# Variants of a minibinder against the DUF2508 domain-containing protein from Tissierella

Target sequence: MLSFIKKEKRDLREEMLDNLRLAHRQWKDKENYFESVTDPDLIDYAIYDMEASKLKYIYLLKQMKEWDMSSKLQEESKDEDISISG

Starting binder, the first template: SEIEREIAEAAPEIERDFKELAKEIGPDAGEAIKLYNKLAGLIKAGAAVENIIETDTALVLTVAKESKENGVSAMKDKEFVKANVKLYNALKQ

Here is the predicted structure of the unmutated complex.
Amino acid sequence: MLSFIKKEKRDLREEMLDNLRLAHRQWKDKENYFESVTDPDLIDYAIYDMEASKLKYIYLLKQMKEWDMSSKLQEESKDEDISISG
Amino acid sequence: SEIEREIAEAAPEIERDFKELAKEIGPDAGEAIKLYNKLAGLIKAGAAVENIIETDTALVLTVAKESKENGVSAMKDKEFVKANVKLYNALKQ
């Protein structure tokens, strides 16, 4: 029972990390596209697209930090509950 | 300190390009000027990277909107944003 819960929690963290890595790569891809664009009409699109990718990456980064903080608090609570030797 | 040096190299380029853009945008540049001043203050204060990036994104989007509404060349927007890309690359280290 506990091993399934720990594995599922670890799997969720890895999925969040994969999403963050993908968002970072997508942002870098949009930056590269922006650098290559010469058509004036596409320059505006490239700017908006790259800026949207930055915001997505920052959002996911903040979510990952909040998840890590919450997980540490849960582990501290579990450790205190485990001290039952009476 | 190499990150601080790269930021110090990017900041004057951003300032120069922004001032030229704000002049071409004209009286509608008030919001962009407020955001630029906020960004410059955050960089000087060594604020958290997230705050610098969020403020710079708001600035870039505001400049793009105001430039388009006022007929400023897309190539001038590209030069300004290109200087901002240098800042982002320094901050990611």

All structures here are predicted, and every binding outcome is computed from their interfaces rather than measured.

1. Verdict on V60R in the binder? Result: Highly detrimental to predicted binding. V60, on binder helix 3, rests against target E51, whereas the arginine variant cannot be placed reliably on the target. A positive charge might seem a good partner for glutamate, but this long side chain probably does not fit the space that valine occupies.

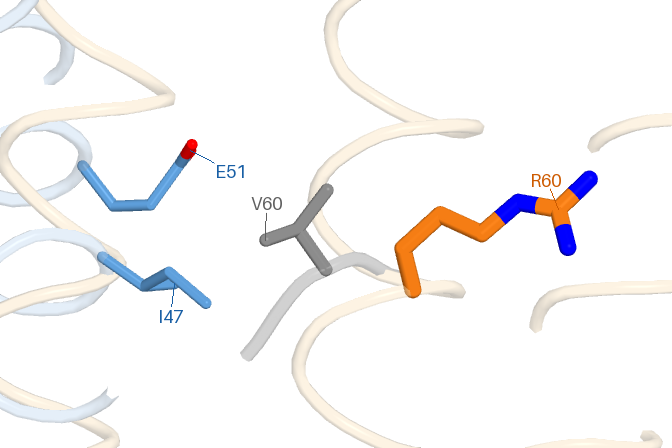
V60R laid onto the template's pose near target I47 and E51, with the old side chain gray, the new one orange and target residues blue. These views use one predicted model apiece and draw its polar contacts as dashes; only those that persist from model to model count as bonds in the text.

2. How does the I53V variant compare with the template in affinity? Result: It is predicted to match the template closely, and is not kept. On helix 3, isoleucine contacts target I58, while valine meets both K54 and I58. Elsewhere, binder N89 loses its hydrogen bond to target K28, so the small changes may offset one another.

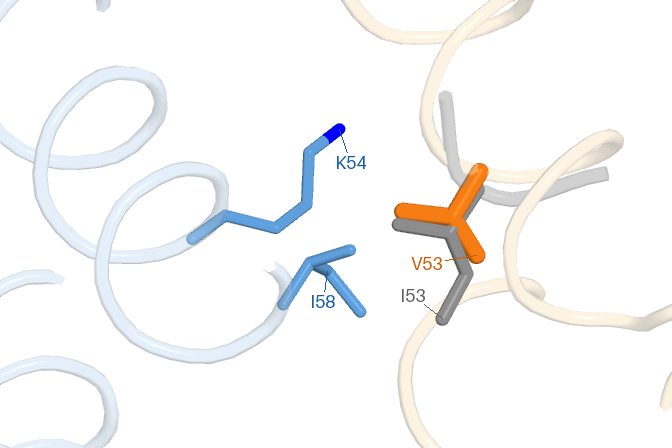
I53V beside target K54 and I58.

3. How is binding affected by A74L? Result: Negatively, in the prediction. A74, on binder helix 4, sits against target P40 and I43, and with leucine the model finds no dependable binding arrangement. A likely explanation is that the chains come close enough here to suit a methyl group better than a larger side chain.

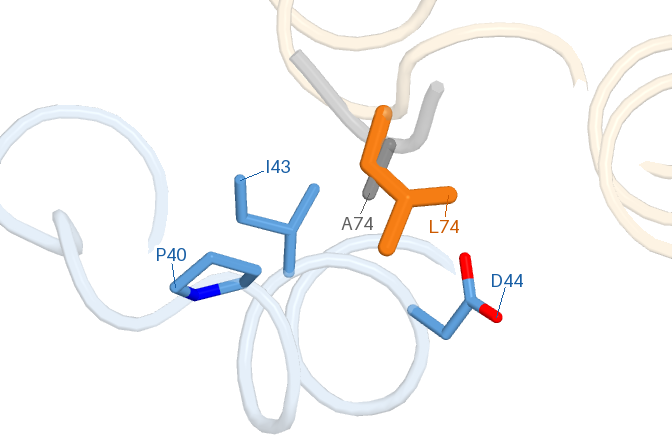
A74L with target P40, I43 and D44.

4. Verdict on I53L? Result: Beneficial for predicted binding, and this variant becomes the template. Leucine keeps the contact with target I58 and adds both packing and a backbone hydrogen bond with target K54. Binder Y88 also gains a hydrogen bond to target E51. Leucine is the same size as isoleucine but branches farther from the backbone than isoleucine or valine, so shape may account for its advantage.

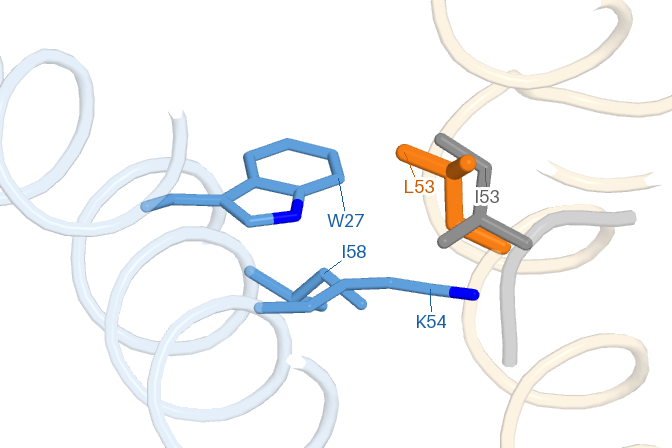
I53L among target W27, K54 and I58.

5. How does L61R compare with the template in affinity? Result: It is predicted to fall far short. Binder L61, on helix 3, lies against target Y48 and E51, while arginine makes no lasting contact. Packing against target K54 also shifts from binder L53 to T57. Leucine's nonpolar surface appears more useful here than a possible charge pairing with E51.

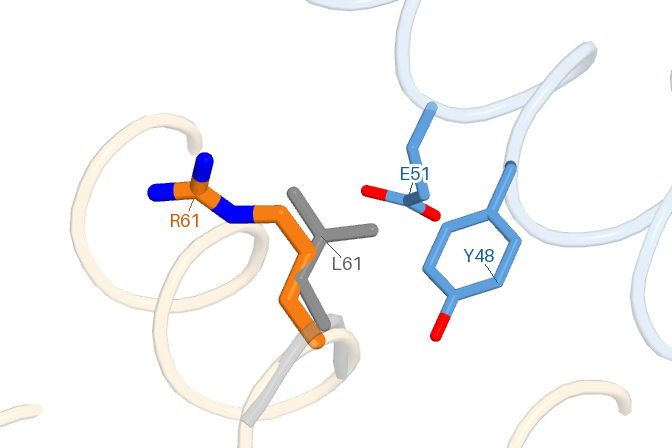
Binder L61R near target Y48 and E51.

6. How is binding affected by L53E? Result: Very negatively, as modelled. Leucine lies against target K54 and I58, and the glutamate variant has no convincing docked position. Although lysine ends in a positive charge, its stem is hydrocarbon. Together with I58, it probably forms a nonpolar patch where covering a carboxylate is costly.

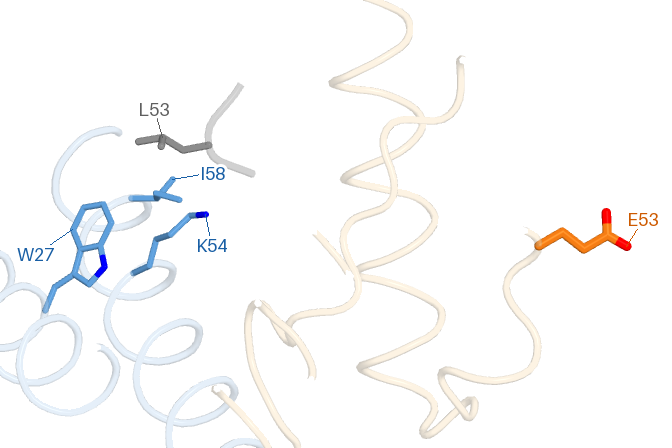
L53E laid onto the template's pose, with target W27, K54 and I58.

7. Verdict on E50Q? Result: Neutral for predicted binding, so E50 stays. This helix 3 glutamate touches target K62 and K65 and forms a salt bridge with K65. Glutamine keeps both contacts, makes a hydrogen bond in place of the bridge, and also reaches target I58 and L61. The wider contact may compensate for the lost charge pair.

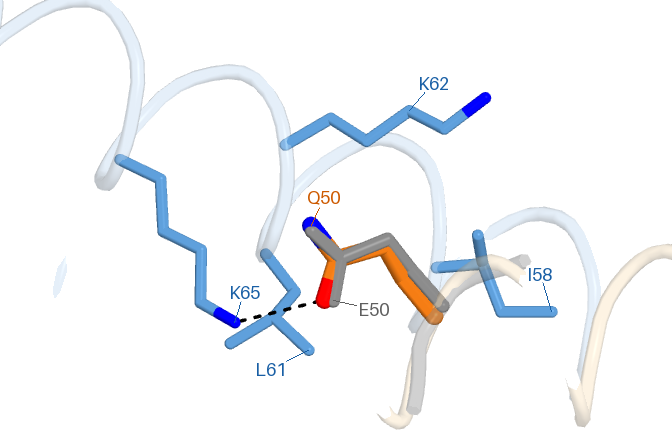
E50Q with target I58, L61, K62 and K65.

8. How does the affinity of Y88S compare with the template's? Result: The variant is predicted to outperform the template, and takes its place. On helix 4, tyrosine rests on target W27 and K54 and hydrogen bonds to E51 and K54. Serine retains only the W27 contact, so the contacts do not explain the gain. One possibility is that removing the bulky ring lets the helices settle together more comfortably.

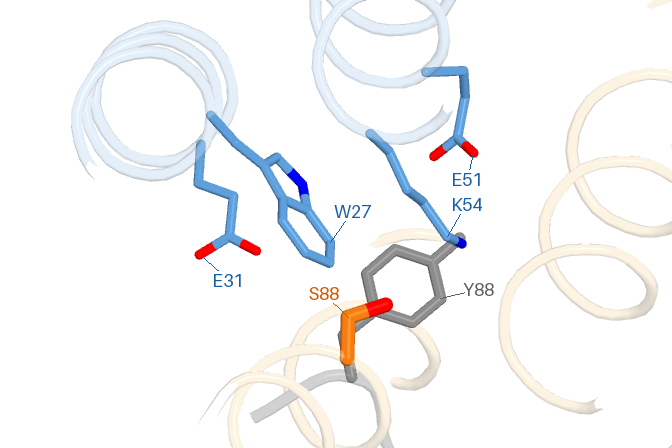
Y88S among target W27, E31, E51 and K54.

9. How is binding affected by D56W? Result: Very negatively, according to the model. D56, on helix 3, forms a salt bridge with target K54, which tryptophan only grazes. The binder also loses the T57 hydrogen bond to target K54, the A74 contact with target P40 and the K92 salt bridge with target E31. Exchanging a small acid for a large ring seems to disturb the fit well beyond this position.

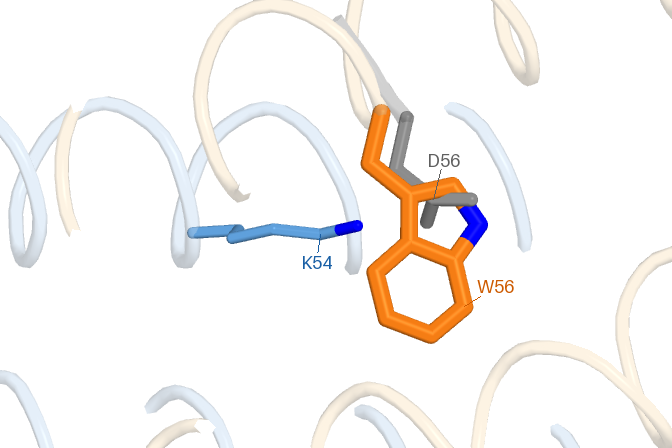
D56W next to target K54.

10. Verdict on V81L? Result: Strongly detrimental, by prediction. At this helix 4 position, valine and leucine both contact target F34 and I47, but in the variant binder K82 no longer touches F34. That modest difference hardly explains so large a drop. Leucine's extra carbon and different branching may hold the helix away from a patch that valine fits snugly.

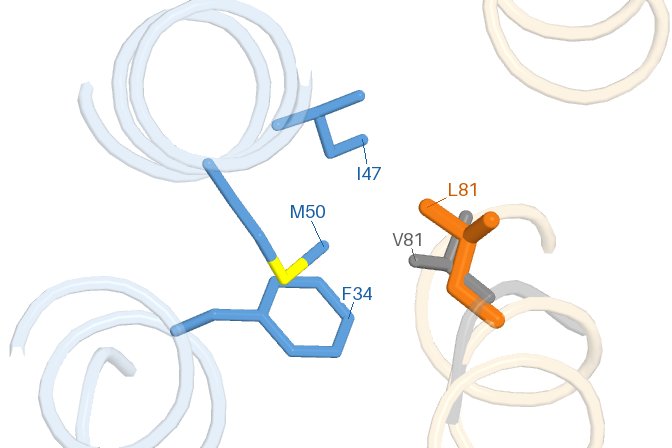
V81L with target F34, I47 and M50.

11. Where does D77I stand against the template in affinity? Result: The two are predicted to be about level, and D77 stays. The helix 4 aspartate lies near target D44, another negative charge. Isoleucine removes that repulsion but only brushes target I47. Meanwhile, binder A74 loses contact with target I43, and binder K92 is no longer near the like-charged target K28. These gains and losses plausibly cancel.

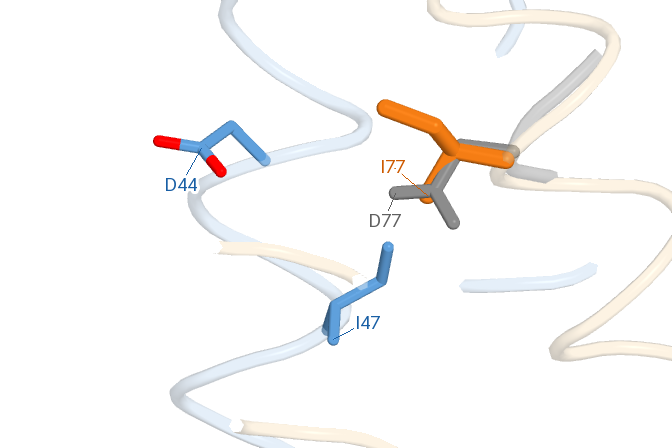
D77I near target D44 and I47.

12. How is binding affected by A64F? Result: Predicted binding suffers greatly. A64, on helix 3, makes only glancing contact with target Y48, and the phenylalanine variant yields no trustworthy complex. Aromatic rings can pack well together, but a lightly touching alanine does not guarantee room for one. Crowding is the likely problem.

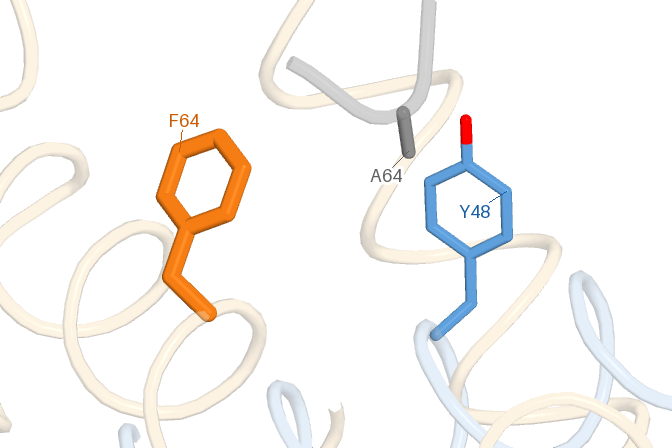
A64F laid onto the template's pose beside target Y48.

13. Verdict on V60A? Result: Highly detrimental in the model. Alanine still touches target E51, as valine does, so no lost partner accounts for the result. Removing two methyl groups may leave the interface underfilled. Since arginine also fares badly, binder position 60 appears to need a nonpolar side chain of about valine's size.

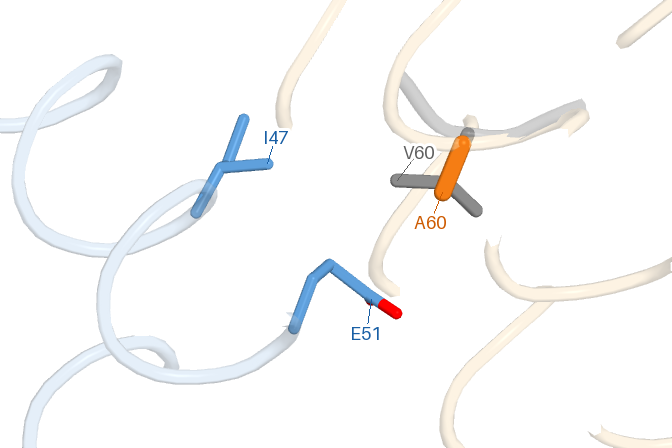
V60A with target I47 and E51.

14. How does E54K compare with the template in affinity? Result: It is expected to fall short. Binder E54, on helix 3, leans on target I58 and forms a salt bridge with target K62. Lysine loses the bridge and scarcely reaches I58, while binder E50 loses contact with K62. The reversal probably hurts by putting a positive charge near the target's own lysines.

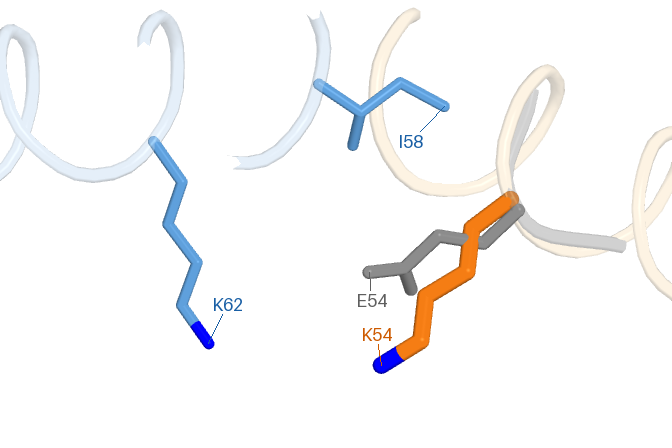
Binder E54K near target I58 and K62.

15. How is binding affected by T57W? Result: Very negatively, as computed. Binder T57, on helix 3, hydrogen bonds to target E51 and K54 and nestles against E51 and L55. With tryptophan, the binder's placement becomes uncertain. The replacement removes threonine's hydroxyl and probably adds more bulk than the site can hold.

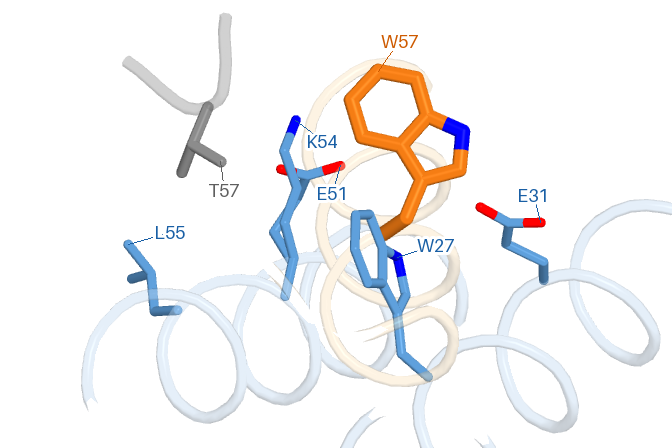
T57W laid onto the template's pose among target W27, E31, E51, K54 and L55.

16. Verdict on K92T? Result: Beneficial for predicted binding, making this variant the template. On helix 4, lysine contacts target H24 and W27, with a backbone hydrogen bond to H24 and a salt bridge to E31, but it also sits near the positive target K28. Threonine lies against target W27 and Y57, and binder N89 gains a hydrogen bond to K28. Compact packing and relief from repulsion may outweigh the lost polar contacts.

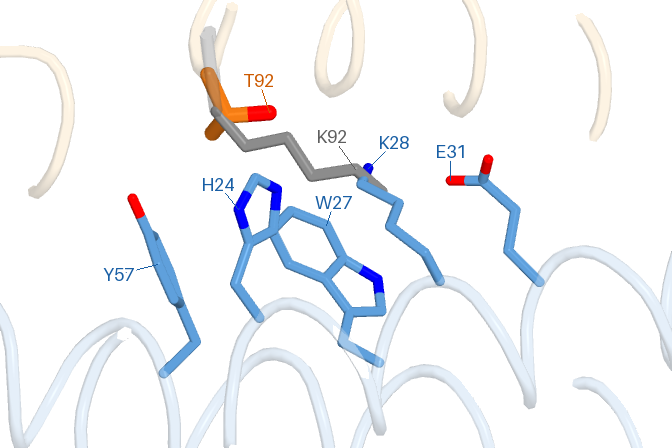
K92T with target H24, W27, K28, E31 and Y57.

17. How does K68H stand against the template in affinity? Result: It falls far short in the prediction. K68, on binder helix 3, forms a salt bridge with target D44, and no reliable bound arrangement emerges with histidine. Being shorter and mostly uncharged at neutral pH, histidine presumably cannot maintain that pairing.

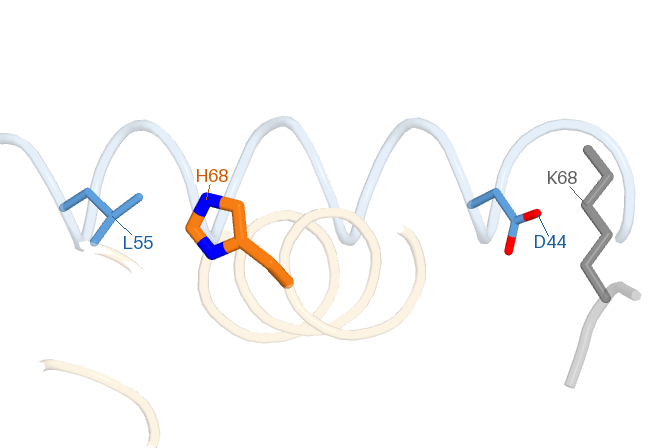
K68H laid onto the template's pose near target D44 and L55.

18. How is binding affected by T57F? Result: The predicted effect is strongly negative. Threonine hydrogen bonds to target E51 and K54 and fits against both of them and L55, whereas the phenylalanine variant cannot be docked with confidence. As with tryptophan, added bulk and a missing hydroxyl are both plausible causes, and these variants do not separate them.

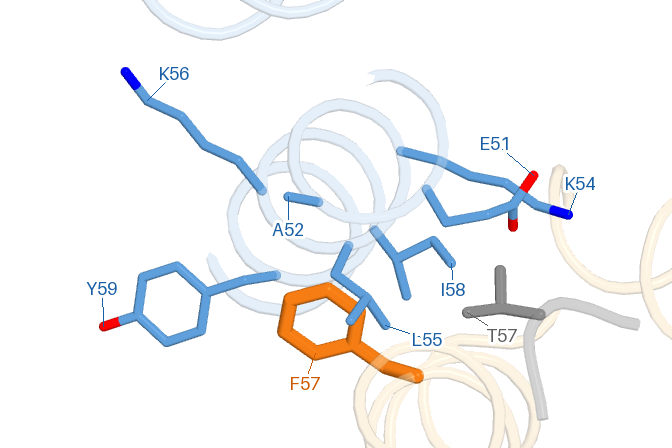
T57F laid onto the template's pose, with target residues including E51, K54, L55 and I58.

The best design overall carries I53L, Y88S and K92T. It has a confidently modelled interface and is predicted to bind far better than the starting binder.

Final sequence: SEIEREIAEAAPEIERDFKELAKEIGPDAGEAIKLYNKLAGLIKAGAAVENILETDTALVLTVAKESKENGVSAMKDKEFVKANVKLSNALTQ

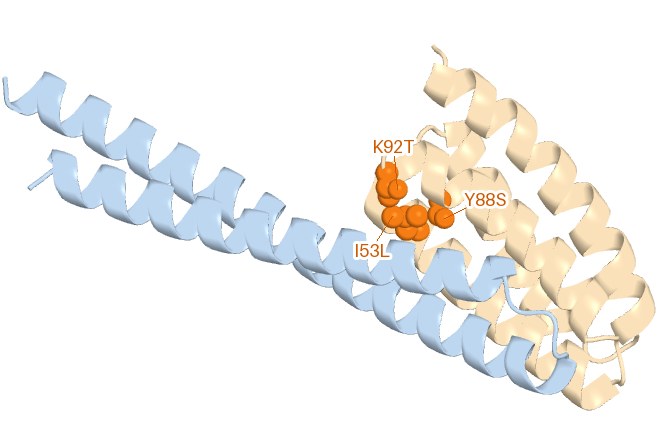
The whole final complex, with the target pale blue, the binder pale orange and the side chains changed by I53L, Y88S and K92T as orange spheres.

What does this target want from a binder? The predictions favor two helices with closely fitted, mostly modest side chains. On binder helix 3, L53 covers target K54, Y57 and I58, T57 hydrogen bonds to target E51 and K54, and V60 and L61 supply nonpolar packing around target E51 and Y48. Complementary charges accompany them: binder E54 with target K62, D56 with target K54, and K68 with target D44. Position 50 accepts glutamate or glutamine.

On binder helix 4, the predictions favor alanine at 74 against target P40 and I43, valine at 81 against target F34 and I47, and small side chains beside target W27, namely serine at 88 and threonine at 92. Position 77 tolerates aspartate or isoleucine. Binder K78, K82 and V85 also surround target F34, and N89 hydrogen bonds to target K28 and E31, although no variant tests these four.

In the binder, the predictions argue against aromatic rings at 56, 57 and 64, leucine at 74 and 81, and alanine at 60. They also disfavor a charge reversal at 54, histidine at 68, and charged replacements at the nonpolar positions 53, 60 and 61, even where an opposite charge lies close by on the target.